The target is the bacterial CRISPR-associated endonuclease Cas2.

Target sequence: MLVLITYDVQTSSMGGTKRLRKVAKACQNYGQRVQNSVFECIVDSTQLTSLKLELTSLIDEEKDSLRIYRLGNNYKTKVEHIGAKPSIDLEDPLIF

Starting antibody Fv, numbered sequentially along each chain: VH: QITLKESGPTLVKPTQTLTLTCTVSGFSLTDDNVHWIRQPPGKALEWLGVIYHNGFKRYNAAFMSRLTITKDNSKNQVVLTMNNMDPVDTATYYCAREEHNLFVLDYWGQGTLVTVSS VL: DIQMTQSPSSLSASVGDRVTITCKASQDIYDDLAWYQQKPGKAPKLLIYDASNRFTGVPDRFSGSGYGTDFTFTISSLQPEDIATYFCQQDFVPPYTFGQGTKLEIK

Backbone model:
Amino acid sequence: MLVLITYDVQTSSMGGTKRLRKVAKACQNYGQRVQNSVFECIVDSTQLTSLKLELTSLIDEEKDSLRIYRLGNNYKTKVEHIGAKPSIDLEDPLIF
Amino acid sequence: QITLKESGPTLVKPTQTLTLTCTVSGFSLTDDNVHWIRQPPGKALEWLGVIYHNGFKRYNAAFMSRLTITKDNSKNQVVLTMNNMDPVDTATYYCAREEHNLFVLDYWGQGTLVTVSS
Amino acid sequence: DIQMTQSPSSLSASVGDRVTITCKASQDIYDDLAWYQQKPGKAPKLLIYDASNRFTGVPDRFSGSGYGTDFTFTISSLQPEDIATYFCQQDFVPPYTFGQGTKLEIK
């Protein structure tokens, strides 16, 4: 399934840029960074549970917020990209 | 006052399992993370793994097949278990605190030397 | 894994000298670098975090700088109590690797 992960962090706050880098790295194990603080990941239910636990270990829950949107398996019709840096279709077998 | 103290056997035979306990004081294991690091005699520090405040664990892949880190928040204890010890695993073992997901090791235990020999 | 290469491996200097130690990462680690001091038979102590920030209680003579792959640790005026081995560590991605260390001795 595709999940959209958005991470609200004030990068000017103490440690904010560092936390964003670590969140981005964790998400990149399952997908890609489509905006500065927005990630698209392809995961099953076990992987999603593990990813949530990892992201929770990385963020500052008093200063940051994390949103996870489950878009399901038929997601290609639910995502529209306008402008530069198009996202790569994570299910396309020709992408390297 | 923040303290960490490693305890356990100082001599282990090859193939045996090492169990070390890190007892912490001055902070809560539900707020902060604890790392394990070792230093073979005269060599560089080696990062072994971490247990996070929320129970998430991460291990160095080089040790992952034989390494387990667990904790008991109510007892202020973090436990390192390493299976199938070998003489090359002779080292001083440290536990260290990471405060508030700052990703730096600000307080270390004094360390315990573990010798692996027959 | 990210390799951390320190230089020099050992250094001999006089009290009052300016001492410089370098640490090079095998890939970009931004400013995710810490410096530790380890005296013989003792645990490491944190001196510098995020490349340039002194930890609480660390004397002003200790400083750090750098970003990306090349980092510098400086003791502005060496004191007798500064005899130790100094290590860098990257904290960008696990495994959180250490440099090989720089042994500092007094002439």

All structures and binding outcomes here are computed predictions; none has been measured.

## Candidate 1

In the heavy chain (prefix H:; light is L:, and target residues have none), Y to N at position H:52 and F to L at position H:103 leave predicted affinity about the same. H:N52 keeps the contact with S57 and adds a hydrogen bond. H:L103 still lies against K18 and K22, trading L58 for R19. Gains and losses appear to balance, and the starting design stays.

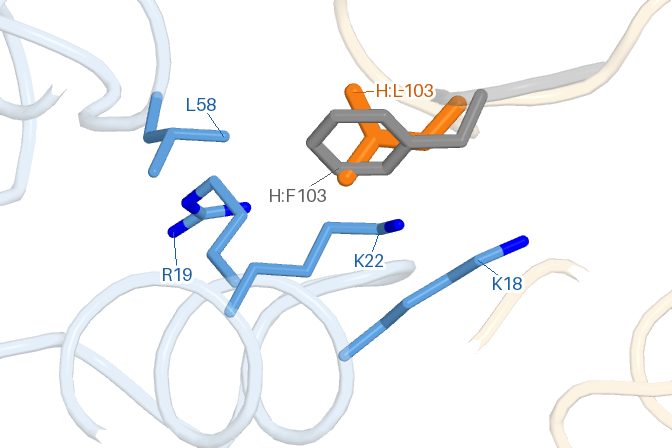
F to L at position H:103 near K18, R19, K22 and L58, with the old side chain gray, the new one orange and target residues blue. Each close-up shows one of several predicted models, with close polar atoms joined by dashes; the text follows the consensus of the predictions, so the two can differ.

## Candidate 2

F to R at position H:103 with D to Y at position L:91 gives a far poorer predicted binder, which cannot be placed reliably on the target. Originally, H:F103 rests against K18 and K22, and L:D91 forms a salt bridge with K18. Adding positive charge while removing an acid plausibly suits these lysines badly.

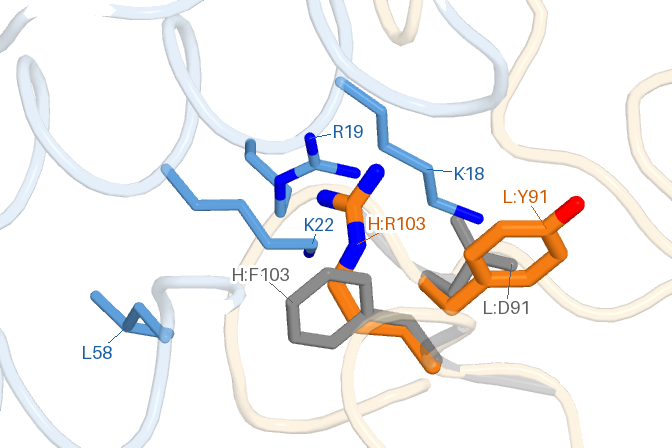
F to R at position H:103 and D to Y at position L:91, overlaid on the earlier pose near K18, R19, K22 and L58.

## Candidate 3

L to V at position H:102, F to M at position H:103 and Y to D at position L:96 make little difference to predicted affinity and are not kept. Flexible, nonpolar H:M103 preserves the ring's contacts with K18, K22 and L58, suggesting that aromaticity is optional. H:V102 touches M14, while L:96 is peripheral before and after.

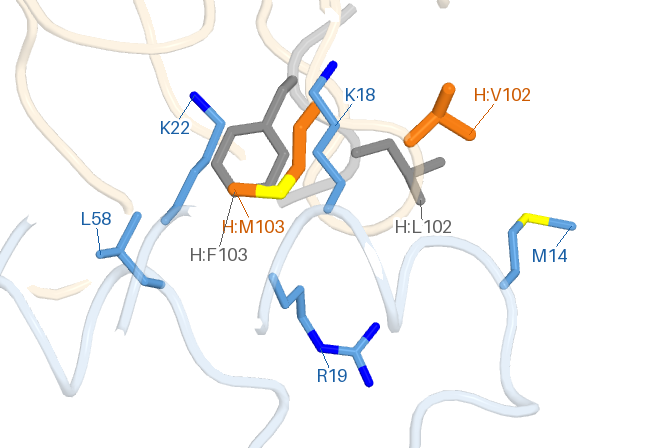
L to V at position H:102 and F to M at position H:103, with M14, K18, R19, K22 and L58.

## Candidate 4

H to Q at position H:100, N to G at position H:101 and F to E at position L:92 are together expected to enhance affinity. Where histidine had no stable partner, H:Q100 meets D60 and hydrogen bonds to the E61 backbone. H:G101 gives up backbone partners S57 and I59. L:E92 exchanges packing against R21 for a salt bridge with K25. The new polar contacts may outweigh the losses, although no mutation is tested alone. This becomes the best design so far.

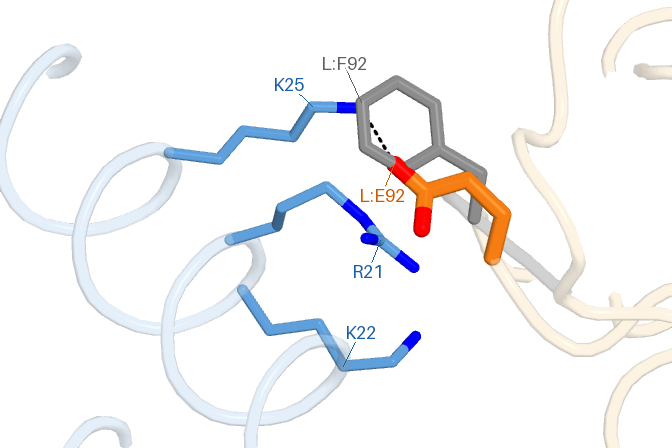
F to E at position L:92, beside R21, K22 and K25.

## Candidate 5

With L to N at position H:102 and D to E at position L:91, predicted affinity holds steady. Both positions lose their polar links to K18 but keep their contacts with M14 and K22, respectively. A new hydrogen bond from the H:G101 backbone to R19 may compensate. Neither mutation is carried forward.

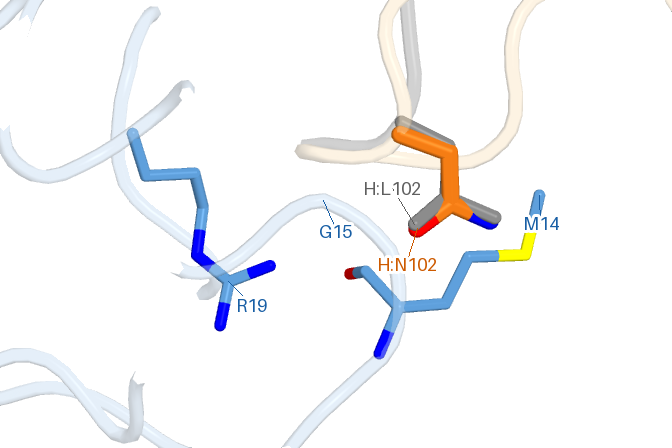
L to N at position H:102, near M14, G15 and R19.

## Candidate 6

F to Y at position H:56 and Y to H at position L:49 yield a comparable predicted binder, which is not adopted. Each ring keeps its predecessor's partners: L53, E54 and S57 for H:Y56, and M14 for the framework residue L:H49.

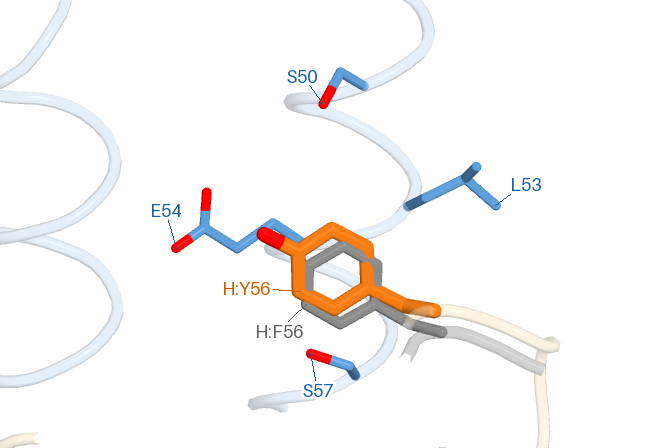
F to Y at position H:56, alongside S50, L53, E54 and S57.

## Candidate 7

After F to K at position H:56 and D to Q at position L:50, predicted affinity falls sharply. H:K56 no longer reaches S57, and neutral L:Q50 loses the salt bridge to K18, although L:D32 picks one up. Either the missing ring against the helix or the reduced negative charge could be responsible.

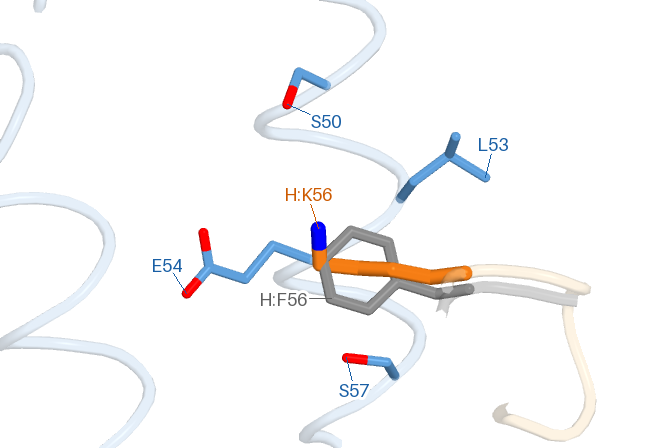
F to K at position H:56, alongside S50, L53, E54 and S57.

## Candidate 8

N to M at position H:54, L to W at position H:102 and D to W at position L:32 are expected to reduce affinity greatly. No dependable binding geometry emerges. The mutations remove the side chains that bonded to the L53 backbone and paired with R21, and the bulky tryptophans may also crowd the interface.

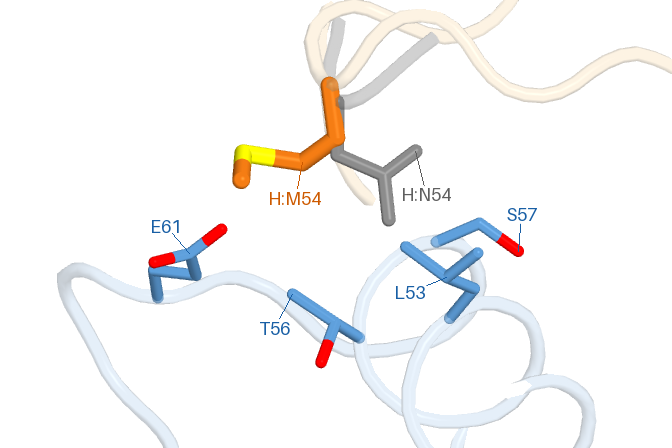
N to M at position H:54, overlaid on the earlier pose near L53, T56, S57 and E61.

## Candidate 9

Combining Y to Q at position H:52, G to S at position H:101 and D to Y at position L:91 makes a much poorer predicted binder. H:Q52 retains S57, H:S101 has no stable partner, and neighboring H:L102 lets go of M14 and K18. L:Y91 loses the K18 salt bridge, but so did glutamate in candidate 5. Any harm from this position therefore more likely reflects bulk or lost charge than that particular bond.

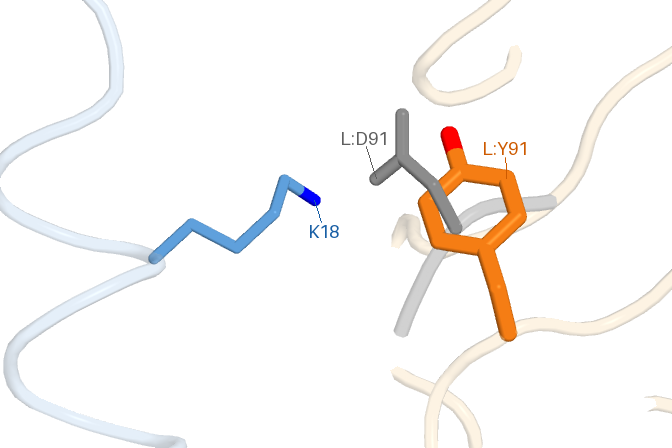
D to Y at position L:91, beside K18.

## Candidate 10

Q to Y at position H:100 and E to F at position L:92 lower predicted affinity. H:Y100 bonds to the I59 backbone instead of engaging D60 and E61, and the restored L:F92 cannot pair with K25. Packing against M14 also disappears. These losses support the idea that the contacts gained in candidate 4 matter.

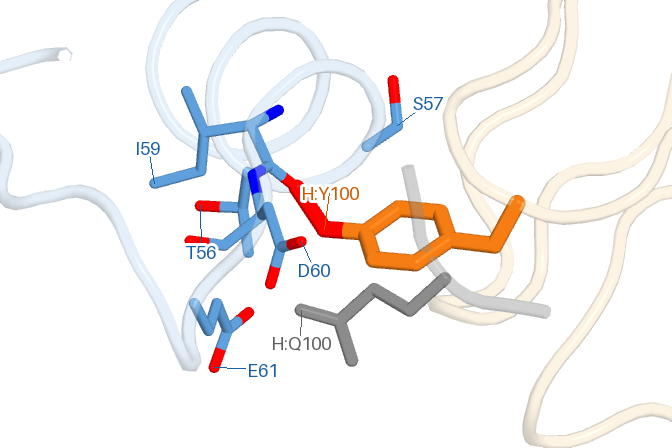
Q to Y at position H:100, near T56, S57, I59, D60 and E61.

## Candidate 11

With G to R at position H:101 and F to H at position H:103, predicted affinity drops steeply, and the binder's placement is uncertain. Arginine would bring bulk and positive charge close to R19, while histidine offers a more polar surface to L58. Either could disrupt the fit.

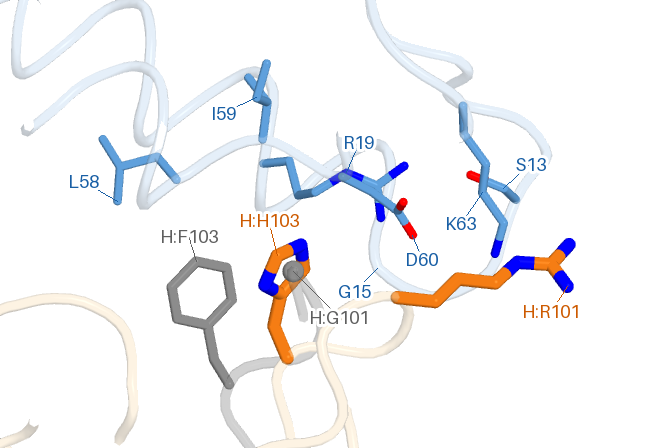
G to R at position H:101 and F to H at position H:103, overlaid on the earlier pose near G15, R19, L58, I59 and D60.

## Candidate 12

N to A at position H:33 and F to Y at position H:56 produce a better predicted binder, now the best design so far. The contacts do not explain why: H:33 has no stable target contact in either form, and H:Y56 keeps the same partners. Candidate 6 carried this tyrosine without benefit, hinting at an indirect role for alanine, but it also had another mutation.

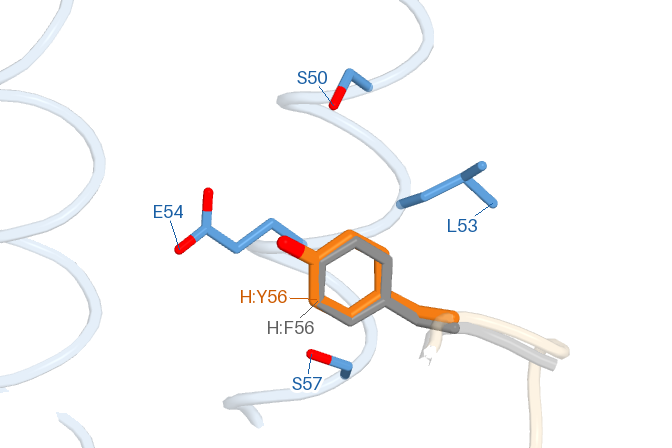
F to Y at position H:56, with S50, L53, E54 and S57.

## Candidate 13

H to D at position H:53 and R to N at position H:58 are expected to reduce affinity substantially. The first removes a hydrogen bond to E61 and puts an acid near that glutamate; the second removes the salt bridge with E54. Both shift the loop toward negative charge, probably a poor match for this acidic patch.

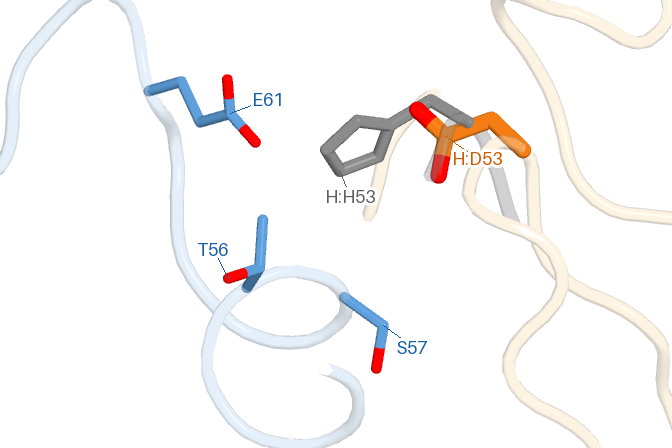
H to D at position H:53, near T56, S57 and E61.

## Candidate 14

N to W at position H:54, F to Y at position H:103 and Y to W at position L:30 cause a large fall in predicted affinity. All the new rings touch the target, but H:W54 lacks the hydrogen bond to the L53 backbone. Nearby, H:Y56 loses E54 and S57, and H:R58 loses E54, suggesting that added bulk displaces CDR-H2.

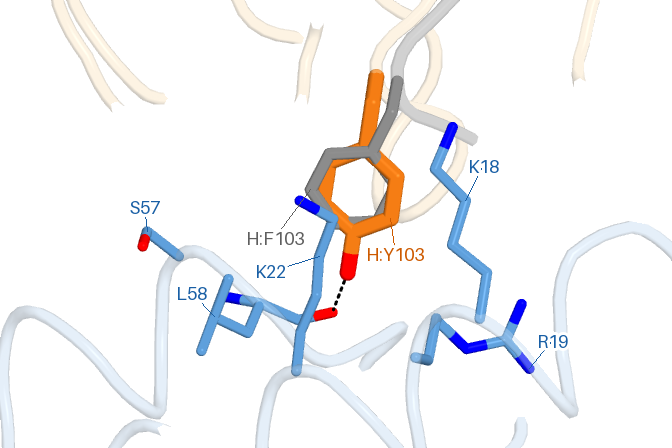
F to Y at position H:103, among K18, R19, K22, S57 and L58.

## Candidate 15

Q to Y at position H:100 plus G to H at position H:101 gives a far poorer predicted binder. Both new residues hydrogen bond to the I59–E61 loop, yet H:H53 loses E61, H:N54 loses T56 and H:L102 loses M14. Larger residues here may gain local contacts at the expense of the wider fit.

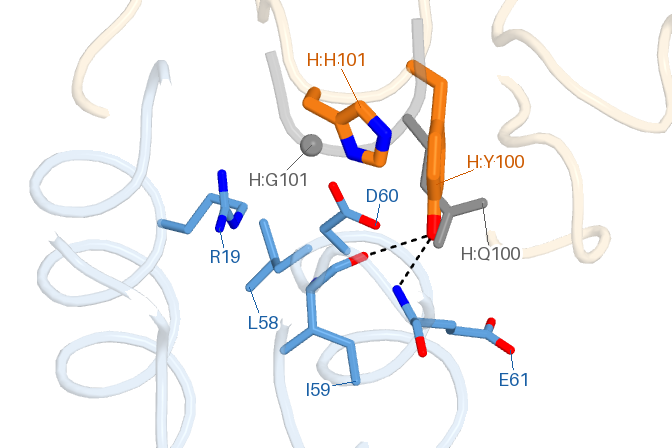
Q to Y at position H:100 and G to H at position H:101, with R19, L58, I59, D60 and E61.

## Candidate 16

R to K at position H:58, V to I at position H:104 and E to D at position L:92 leave predicted affinity essentially level and are not kept. L:D92 still pairs with K25, and H:I104 only grazes the target. H:K58 keeps its charge but loses the E54 salt bridge, so that bond alone seems unlikely to explain candidates 13 and 14.

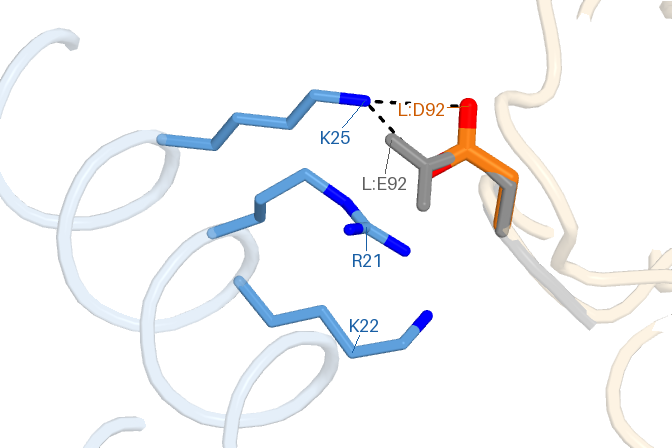
E to D at position L:92, beside R21, K22 and K25.

## What the target wants

Candidate 12 is the best overall, a far better predicted binder than the start, with a moderately confident modelled interface. It carries the mutated residues H:A33, H:Y56, H:Q100, H:G101 and L:E92.

Final sequence: VH: QITLKESGPTLVKPTQTLTLTCTVSGFSLTDDAVHWIRQPPGKALEWLGVIYHNGYKRYNAAFMSRLTITKDNSKNQVVLTMNNMDPVDTATYYCAREEQGLFVLDYWGQGTLVTVSS VL: DIQMTQSPSSLSASVGDRVTITCKASQDIYDDLAWYQQKPGKAPKLLIYDASNRFTGVPDRFSGSGYGTDFTFTISSLQPEDIATYFCQQDEVPPYTFGQGTKLEIK

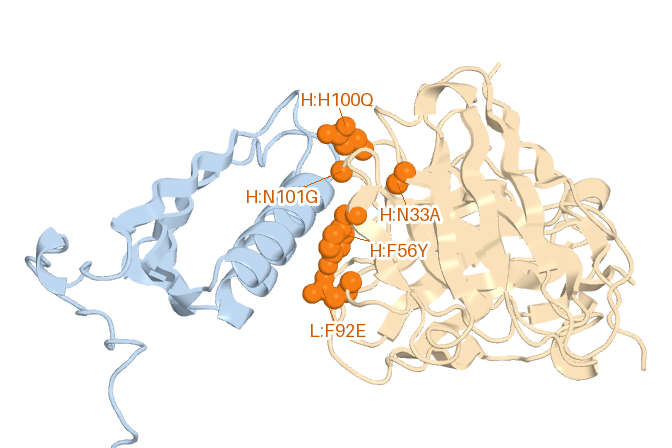
The final complex, with the target pale blue, the binder pale orange and side chains that differ from the start as orange spheres.

The predictions favor light-chain acids facing the basic helix: L:D31 and L:D32 at R21, L:D50 and L:D91 at K18, and either acid at L:92 for K25. Between the helices, they favor a nonpolar H:103, with leucine or methionine apparently able to replace phenylalanine.

Along L53–E61, they favor an aromatic H:56, a positive H:58, hydrogen bonding from H:H53, H:N54 and H:Q100, and glycine at H:101. Because mutations come in groups, these preferences remain inferences. The combinations to avoid, by prediction, strip acids from the light chain, make CDR-H2 more negative, or put large side chains at H:54 and H:101.